A lone tryptophan, set in a helix, is the most distinctive residue of this site on the target, a GNAT family N-acetyltransferase. The site also takes in the N-terminal strand and several charged loop and helix residues.

Target sequence: MKRIYTTSDNPDFKHLTRLFDEYLVDIDGDQKDFFSHHNNKYLKHVLVVYENEEAVGCGAFKEYDTVTAEIKRMFVHPEKRGKGIATFILNEIEKWANEYGYHNFILETSPKLENAIALYKKSGYNLIPNFGQYIGIENSICMKKEK

Starting minibinder, 73 residues: MSDEEVEELIEKGIKEAKEAKDPNIAIRIDIPNFGYVVYEADEDLDRVFRLVLKGIKQSGSDEPPTARLVKVN

All structures and outcomes here are a model's predictions, untested by experiment. Each mutant makes one edit to the binder and is compared with the current lead, the best design up to that point.

## Mutant 1: E43→W

E43→W, in a loop of the starting binder, is predicted to diminish binding. A negative charge gives way to a bulky indole, but neither design settles reliably on the target, so contacts cannot explain the drop. The start remains the current lead.

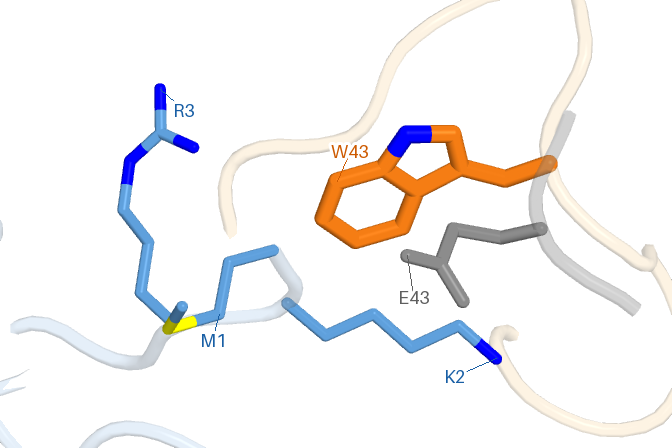
E43→W with target M1, K2 and R3, showing the old side chain in gray, the new one in orange and the target's residues in blue. Each close-up shows one of several predicted models, with close polar atoms joined by dashes; a bond that most other predictions lack is treated as absent in the text.

## Mutant 2: Y36→W

Y36→W, in the binder's second strand, is predicted to boost binding greatly. Where the start has no dependable placement, W36 now makes a backbone-to-backbone hydrogen bond with target Y5 and rests against target Y5 and W96. Tyrosine has the same backbone groups, so the likely advantage is the broader ring, which may cover this aromatic patch well enough to hold the strands in register. This mutant becomes the current lead.

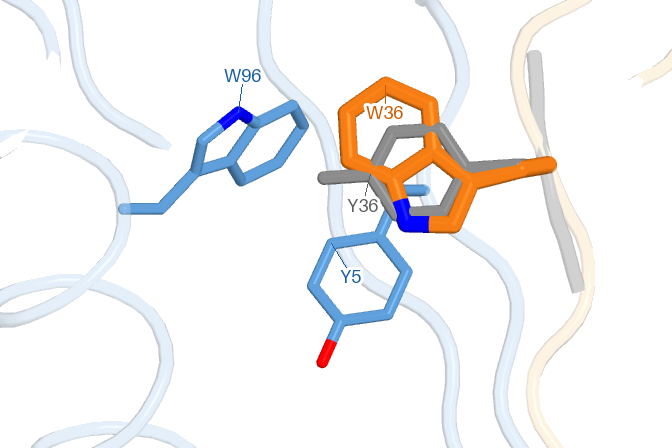
Y36→W with target Y5 and W96.

## Mutant 3: E40→Y

In the loop after that strand, E40→Y is predicted to diminish binding sharply. Binder E40 forms a salt bridge with target R3, lies against target M1 and hydrogen-bonds to its backbone. With tyrosine, the binder's placement becomes uncertain. A neutral ring cannot replace the charge pair, which probably secures this end of the strand. E40 stays.

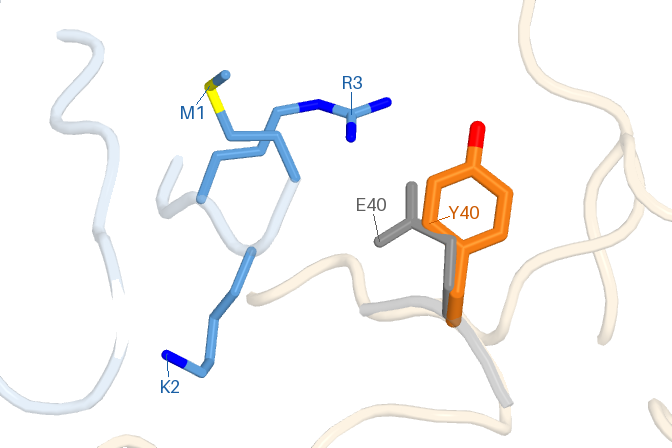
E40→Y laid onto the earlier design's pose, with target M1, K2 and R3.

## Mutant 4: Y39→F

Removing a hydroxyl from the second strand with Y39→F is predicted to boost binding. Binder Y39 has no lasting contact with the target, whereas F39 packs against target K2. Lysine carries its charge on a long hydrocarbon stem, and a fully nonpolar ring may sit more easily along it. The edit joins W36 in the current lead.

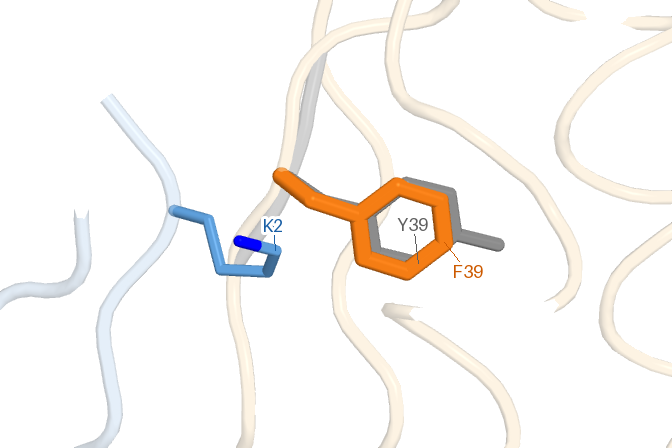
Y39→F with target K2.

## Mutant 5: F39→Q

At the same position, F39→Q is predicted to diminish binding strongly. Glutamine gives up the ring's contact with target K2. Binder E43 also loses its packing and salt bridge with K2, and binder F34 stops packing against target T6. New contacts, binder R50 with target E53 and binder Q58 with target P11, do not compensate. Since tyrosine also trails phenylalanine, this position seems to prefer a side chain without a polar tip. F39 is kept.

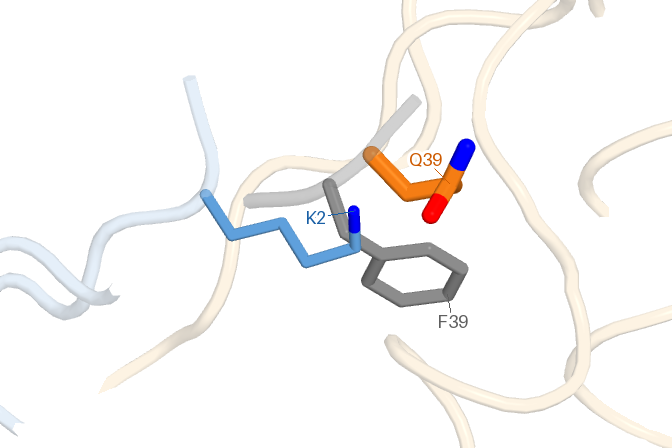
F39→Q with target K2.

## Mutant 6: F34→N

F34→N, at the other end of the second strand, is predicted to diminish binding severely. Binder F34 lies against target I4 and T6, with a backbone hydrogen bond to T6. The asparagine mutant finds no reliable position, perhaps because a small amide covers the hydrophobic I4 poorly. The current lead stands.

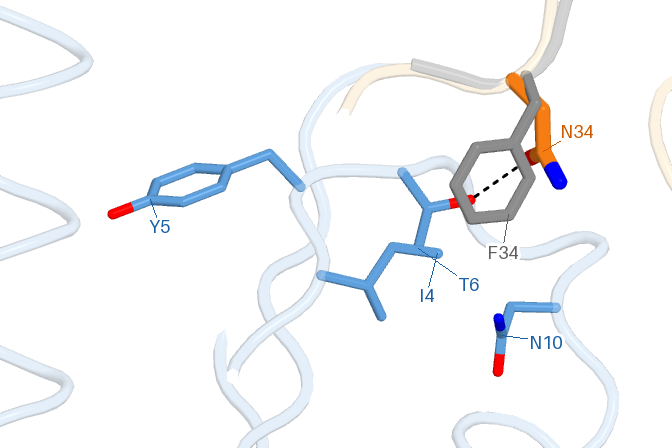
F34→N with target I4, Y5, T6 and N10.

## Mutant 7: E43→D

Shortening the loop's acidic side chain with E43→D is predicted to diminish binding by a wide margin. Both residues touch target K2 and form a salt bridge with it, so the local contacts do not explain the result. Elsewhere, binder E40 loses its salt bridge to target R3, and binder L51 parts from K2. Possibly the shorter acid reaches the lysine only by shifting its neighbours. E43 stays.

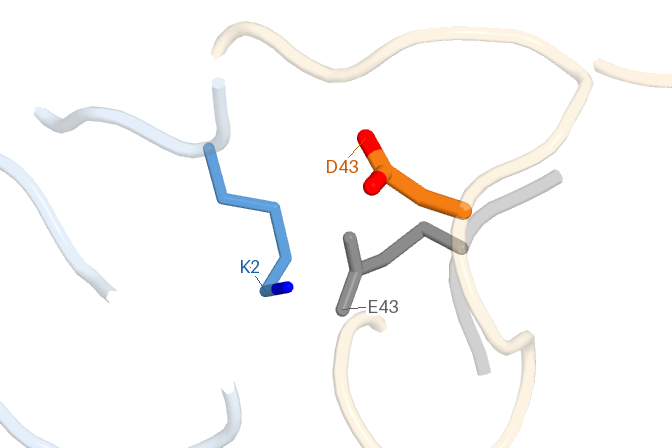
E43→D with target K2.

## Mutant 8: E43→R

The charge reversal E43→R is predicted to diminish binding heavily. Glutamate pairs with target K2, while the arginine mutant has no well-defined docking. Repulsion from the lysine is plausible. Taken with the tryptophan and aspartate results, this suggests that both the charge and the reach of glutamate matter. The edit is dropped.

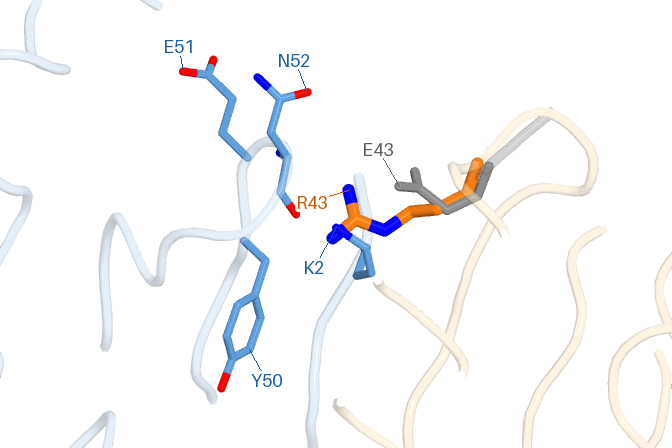
E43→R laid onto the earlier design's pose, with target K2, Y50, E51 and N52.

## Mutant 9: Q58→Y

On the binder's second helix, Q58→Y is predicted to diminish binding greatly. Glutamine hydrogen-bonds to target T6 and N10 and leans on N10. Tyrosine instead meets target P11 and D12, hydrogen-bonding to D12. Binder R50 and K54 gain contacts with target E53, while binder F34 loses its packing against T6. The bulky ring may shift the helix into a less favorable seat despite these additions. Q58 is retained.

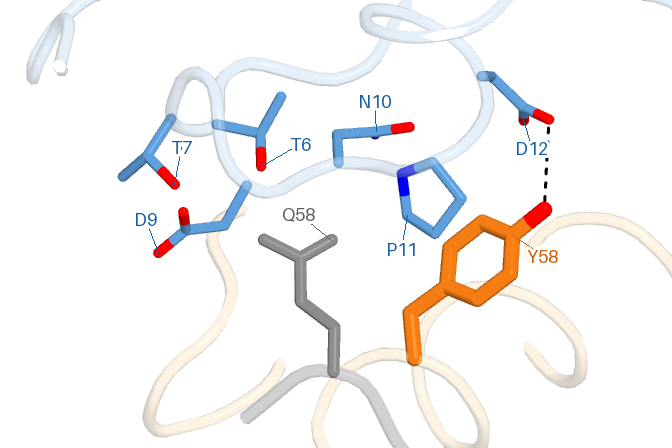
Q58→Y with target T6, N10, P11, D12 and their neighbours.

## Mutant 10: Q58→H

A smaller ring at that position, Q58→H, is predicted to diminish binding steeply. Histidine packs against target P11 but replaces neither of glutamine's hydrogen bonds. Binder F34 stops packing against target T6, and binder R50 takes over from R47 in packing against target E53. The rigid ring may be unable to aim its polar atoms as the flexible amide does. The current lead is unchanged.

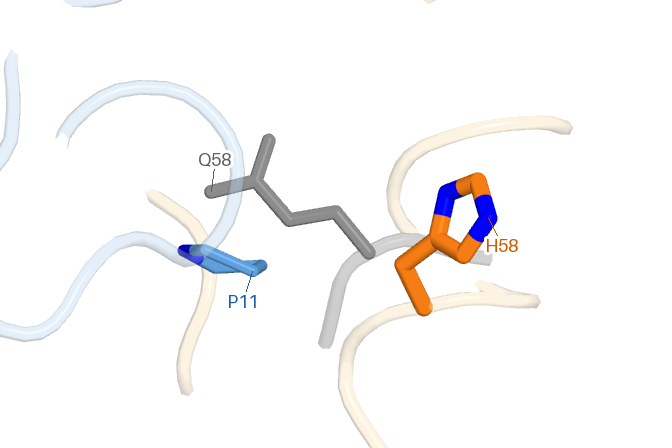
Q58→H with target P11, the old binder laid onto the new pose.

## Mutant 11: R50→L

R50→L, earlier in the second helix, is predicted to diminish binding strongly. Binder R50 forms a salt bridge with target E53, which leucine only grazes. Binder Q58 also trades its hydrogen bond to target T6 and its packing against N10 for contact with P11. Losing the charge pair probably loosens the helix's hold, and R50 stays.

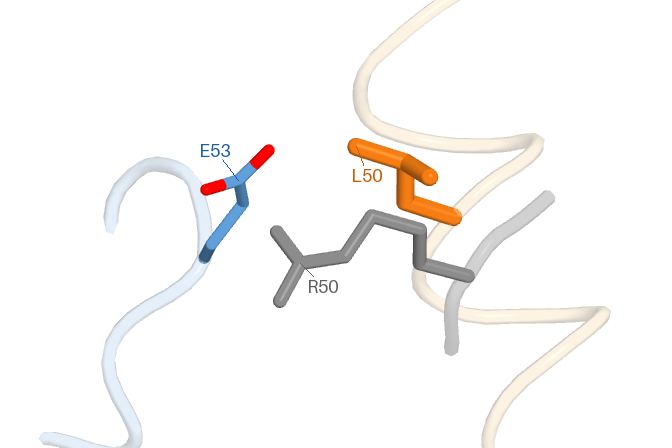
R50→L with target E53.

## Mutant 12: V38→D

Placing an acid in the second strand with V38→D is predicted to diminish binding drastically. Binder V38 pairs backbone to backbone with target R3 and nestles against R3 and Y5. Although aspartate could in principle attract the arginine, the mutant cannot be placed with confidence. Valine favors strand geometry and nonpolar packing, and aspartate likely undermines both. V38 remains.

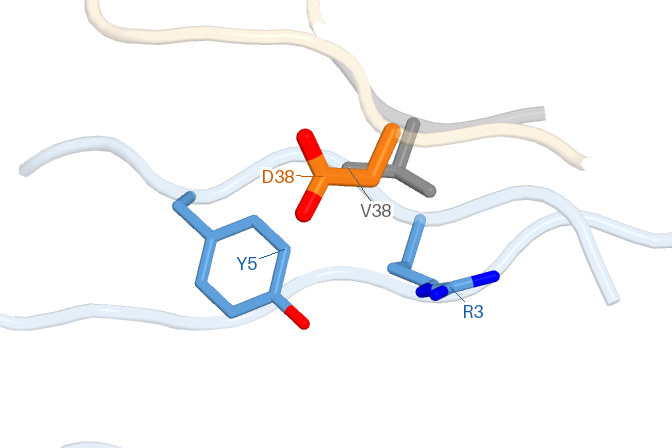
V38→D with target R3 and Y5.

## Mutant 13: V37→E

One residue back, V37→E is predicted to diminish binding sharply. Valine sits against target I4, and with glutamate the binder has no settled position. The probable cost is stripping water from a carboxylate beside a hydrocarbon side chain that offers no polar partner. The current lead keeps V37.

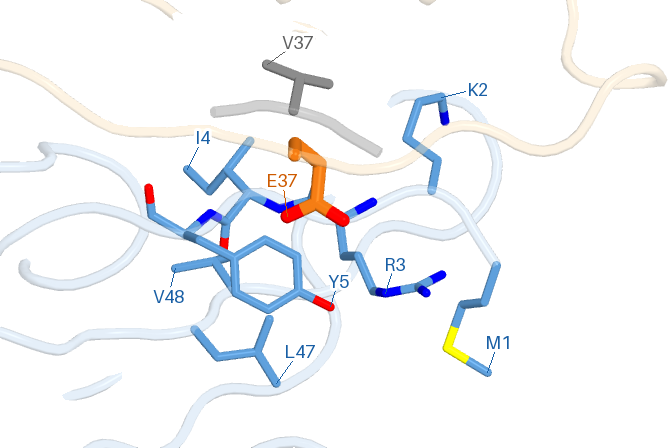
V37→E laid onto the earlier design's pose, with target M1 through Y5, L47 and V48.

## Mutant 14: F34→E

Exchanging a strand ring for an acid, F34→E, is predicted to diminish binding severely. Phenylalanine's contacts with target I4 and T6 give way to an uncertain placement. Neutral asparagine fares similarly, so the loss of nonpolar surface is a likelier cause than charge alone. F34 stays.

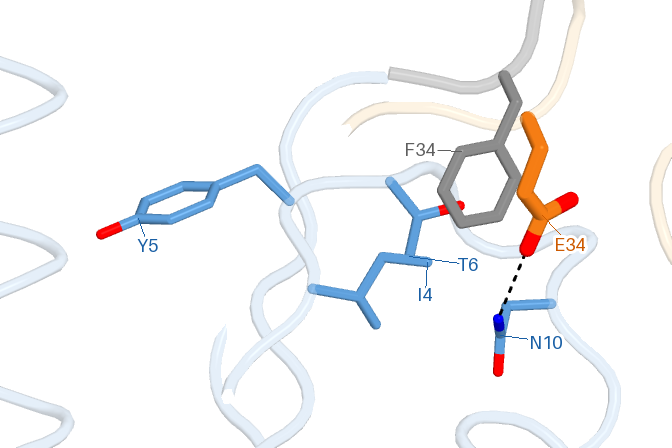
F34→E with target I4, Y5, T6 and N10.

## Mutant 15: Q58→S

Back on the second helix, Q58→S is predicted to diminish binding heavily. Serine merely brushes target P11, without glutamine's hydrogen bonds to target T6 and N10, and binder F34 again loses its packing against T6. With two rings and a short alcohol all falling behind, glutamine's mix of length, flexibility and polarity appears to matter. The edit is discarded.

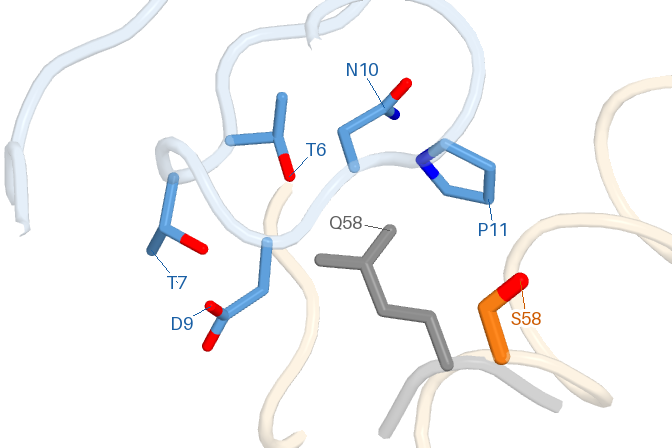
Q58→S with target T6, T7, D9, N10 and P11.

## Mutant 16: G55→L

Adding a side chain to the second helix with G55→L is predicted to boost binding. Glycine makes no consistent target contact, while leucine reaches target I4, taking over that contact from binder L51. Binder F34 shifts its packing from target T6 to P11. At target E53, binder R50 packs in place of R47, and binder K54 gains a hydrogen bond to the backbone.

Leucine probably fills a hydrophobic gap and may also steady the helix. The result further suggests that F34's packing against T6, lost in several poorer mutants, is not essential in itself. L55 is carried into the current lead.

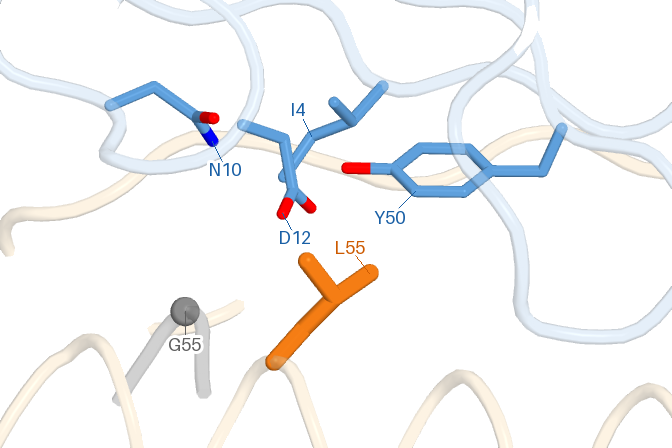
G55→L with target I4, N10, D12 and Y50.

## Mutant 17: L55→Y

Enlarging that side chain with L55→Y is predicted to diminish binding greatly. Tyrosine keeps the contact with target I4, adds packing against target N10 and Y50, and hydrogen-bonds to N10, D12 and Y50. However, the contacts that binder F34, R50 and K54 gain alongside leucine disappear, and binder R47 returns to target E53. The richer local contacts do not explain the drop, though the ring may be too large for the helix to sit well. L55 stays.

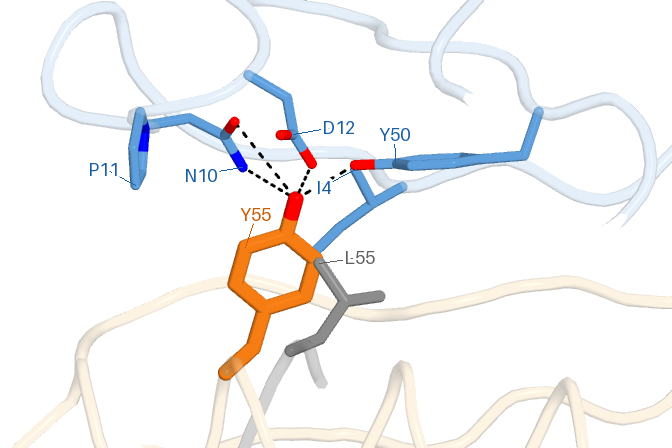
L55→Y with target I4, N10, P11, D12 and Y50.

## Mutant 18: V37→A

Trimming a strand side chain with V37→A is predicted to leave binding about the same. Valine presses against target I4, whereas alanine only skims target R3 and I4. That packing therefore seems dispensable, and glutamate's trouble here more likely comes from its charge or length. The current lead retains V37.

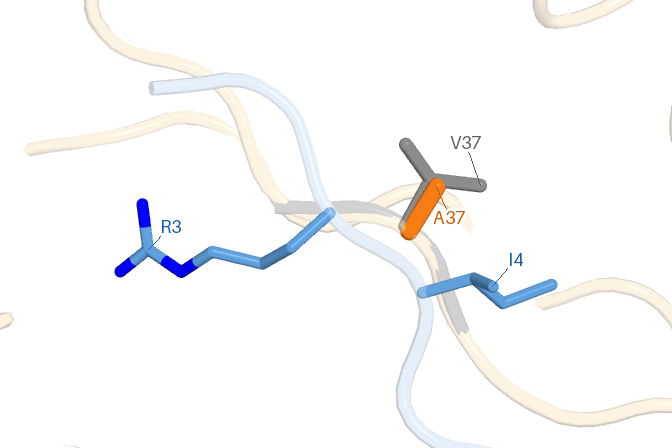
V37→A with target R3 and I4.

## The final design

The best design overall is mutant 16, which carries Y36→W, Y39→F and G55→L and is predicted to bind far better than the start.

Final sequence: MSDEEVEELIEKGIKEAKEAKDPNIAIRIDIPNFGWVVFEADEDLDRVFRLVLKLIKQSGSDEPPTARLVKVN

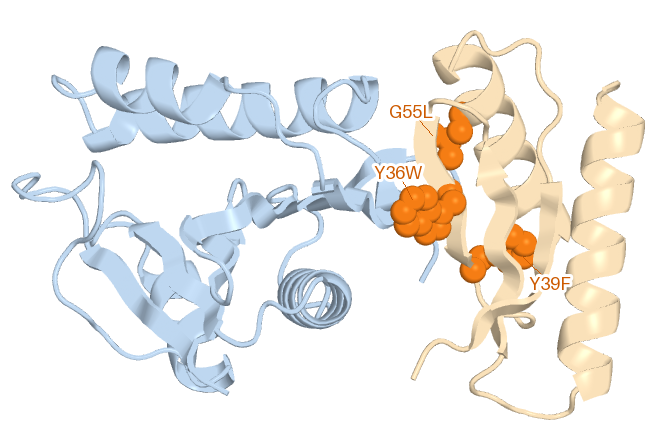
The final complex, with the target in pale blue, the binder in pale orange and the side chains that differ from the start as orange spheres.

## What this target wants

The predictions favor a binder strand that pairs its backbone with target R3 and Y5 and carries nonpolar side chains. They prefer tryptophan at binder position 36 against target Y5 and W96, phenylalanine at 34 against I4 and P11, valine at 38 against R3 and Y5, and phenylalanine at 39 against K2. Position 37 accepts valine or alanine. In the following loop, glutamates at 40 and 43 match the positive charges of target R3 and K2.

On the binder's helix, the predictions favor arginine at 50 beside target E53, leucine at 55 against target I4, and glutamine at 58. In the final model that glutamine touches target P11 and hydrogen-bonds to D12, so its exact partners are less certain than the preference for it. Binder R47, V48, L51, K54 and V72 also contact the target, but no mutant tests them.

The models disfavor the polar replacements tried along the strand, loss of the charges at 40, 43 and 50, a shorter acid at 43, tyrosine at 55, and rings or serine at 58. Extra contacts at one position do not ensure better predicted binding when the rest of the interface shifts with them.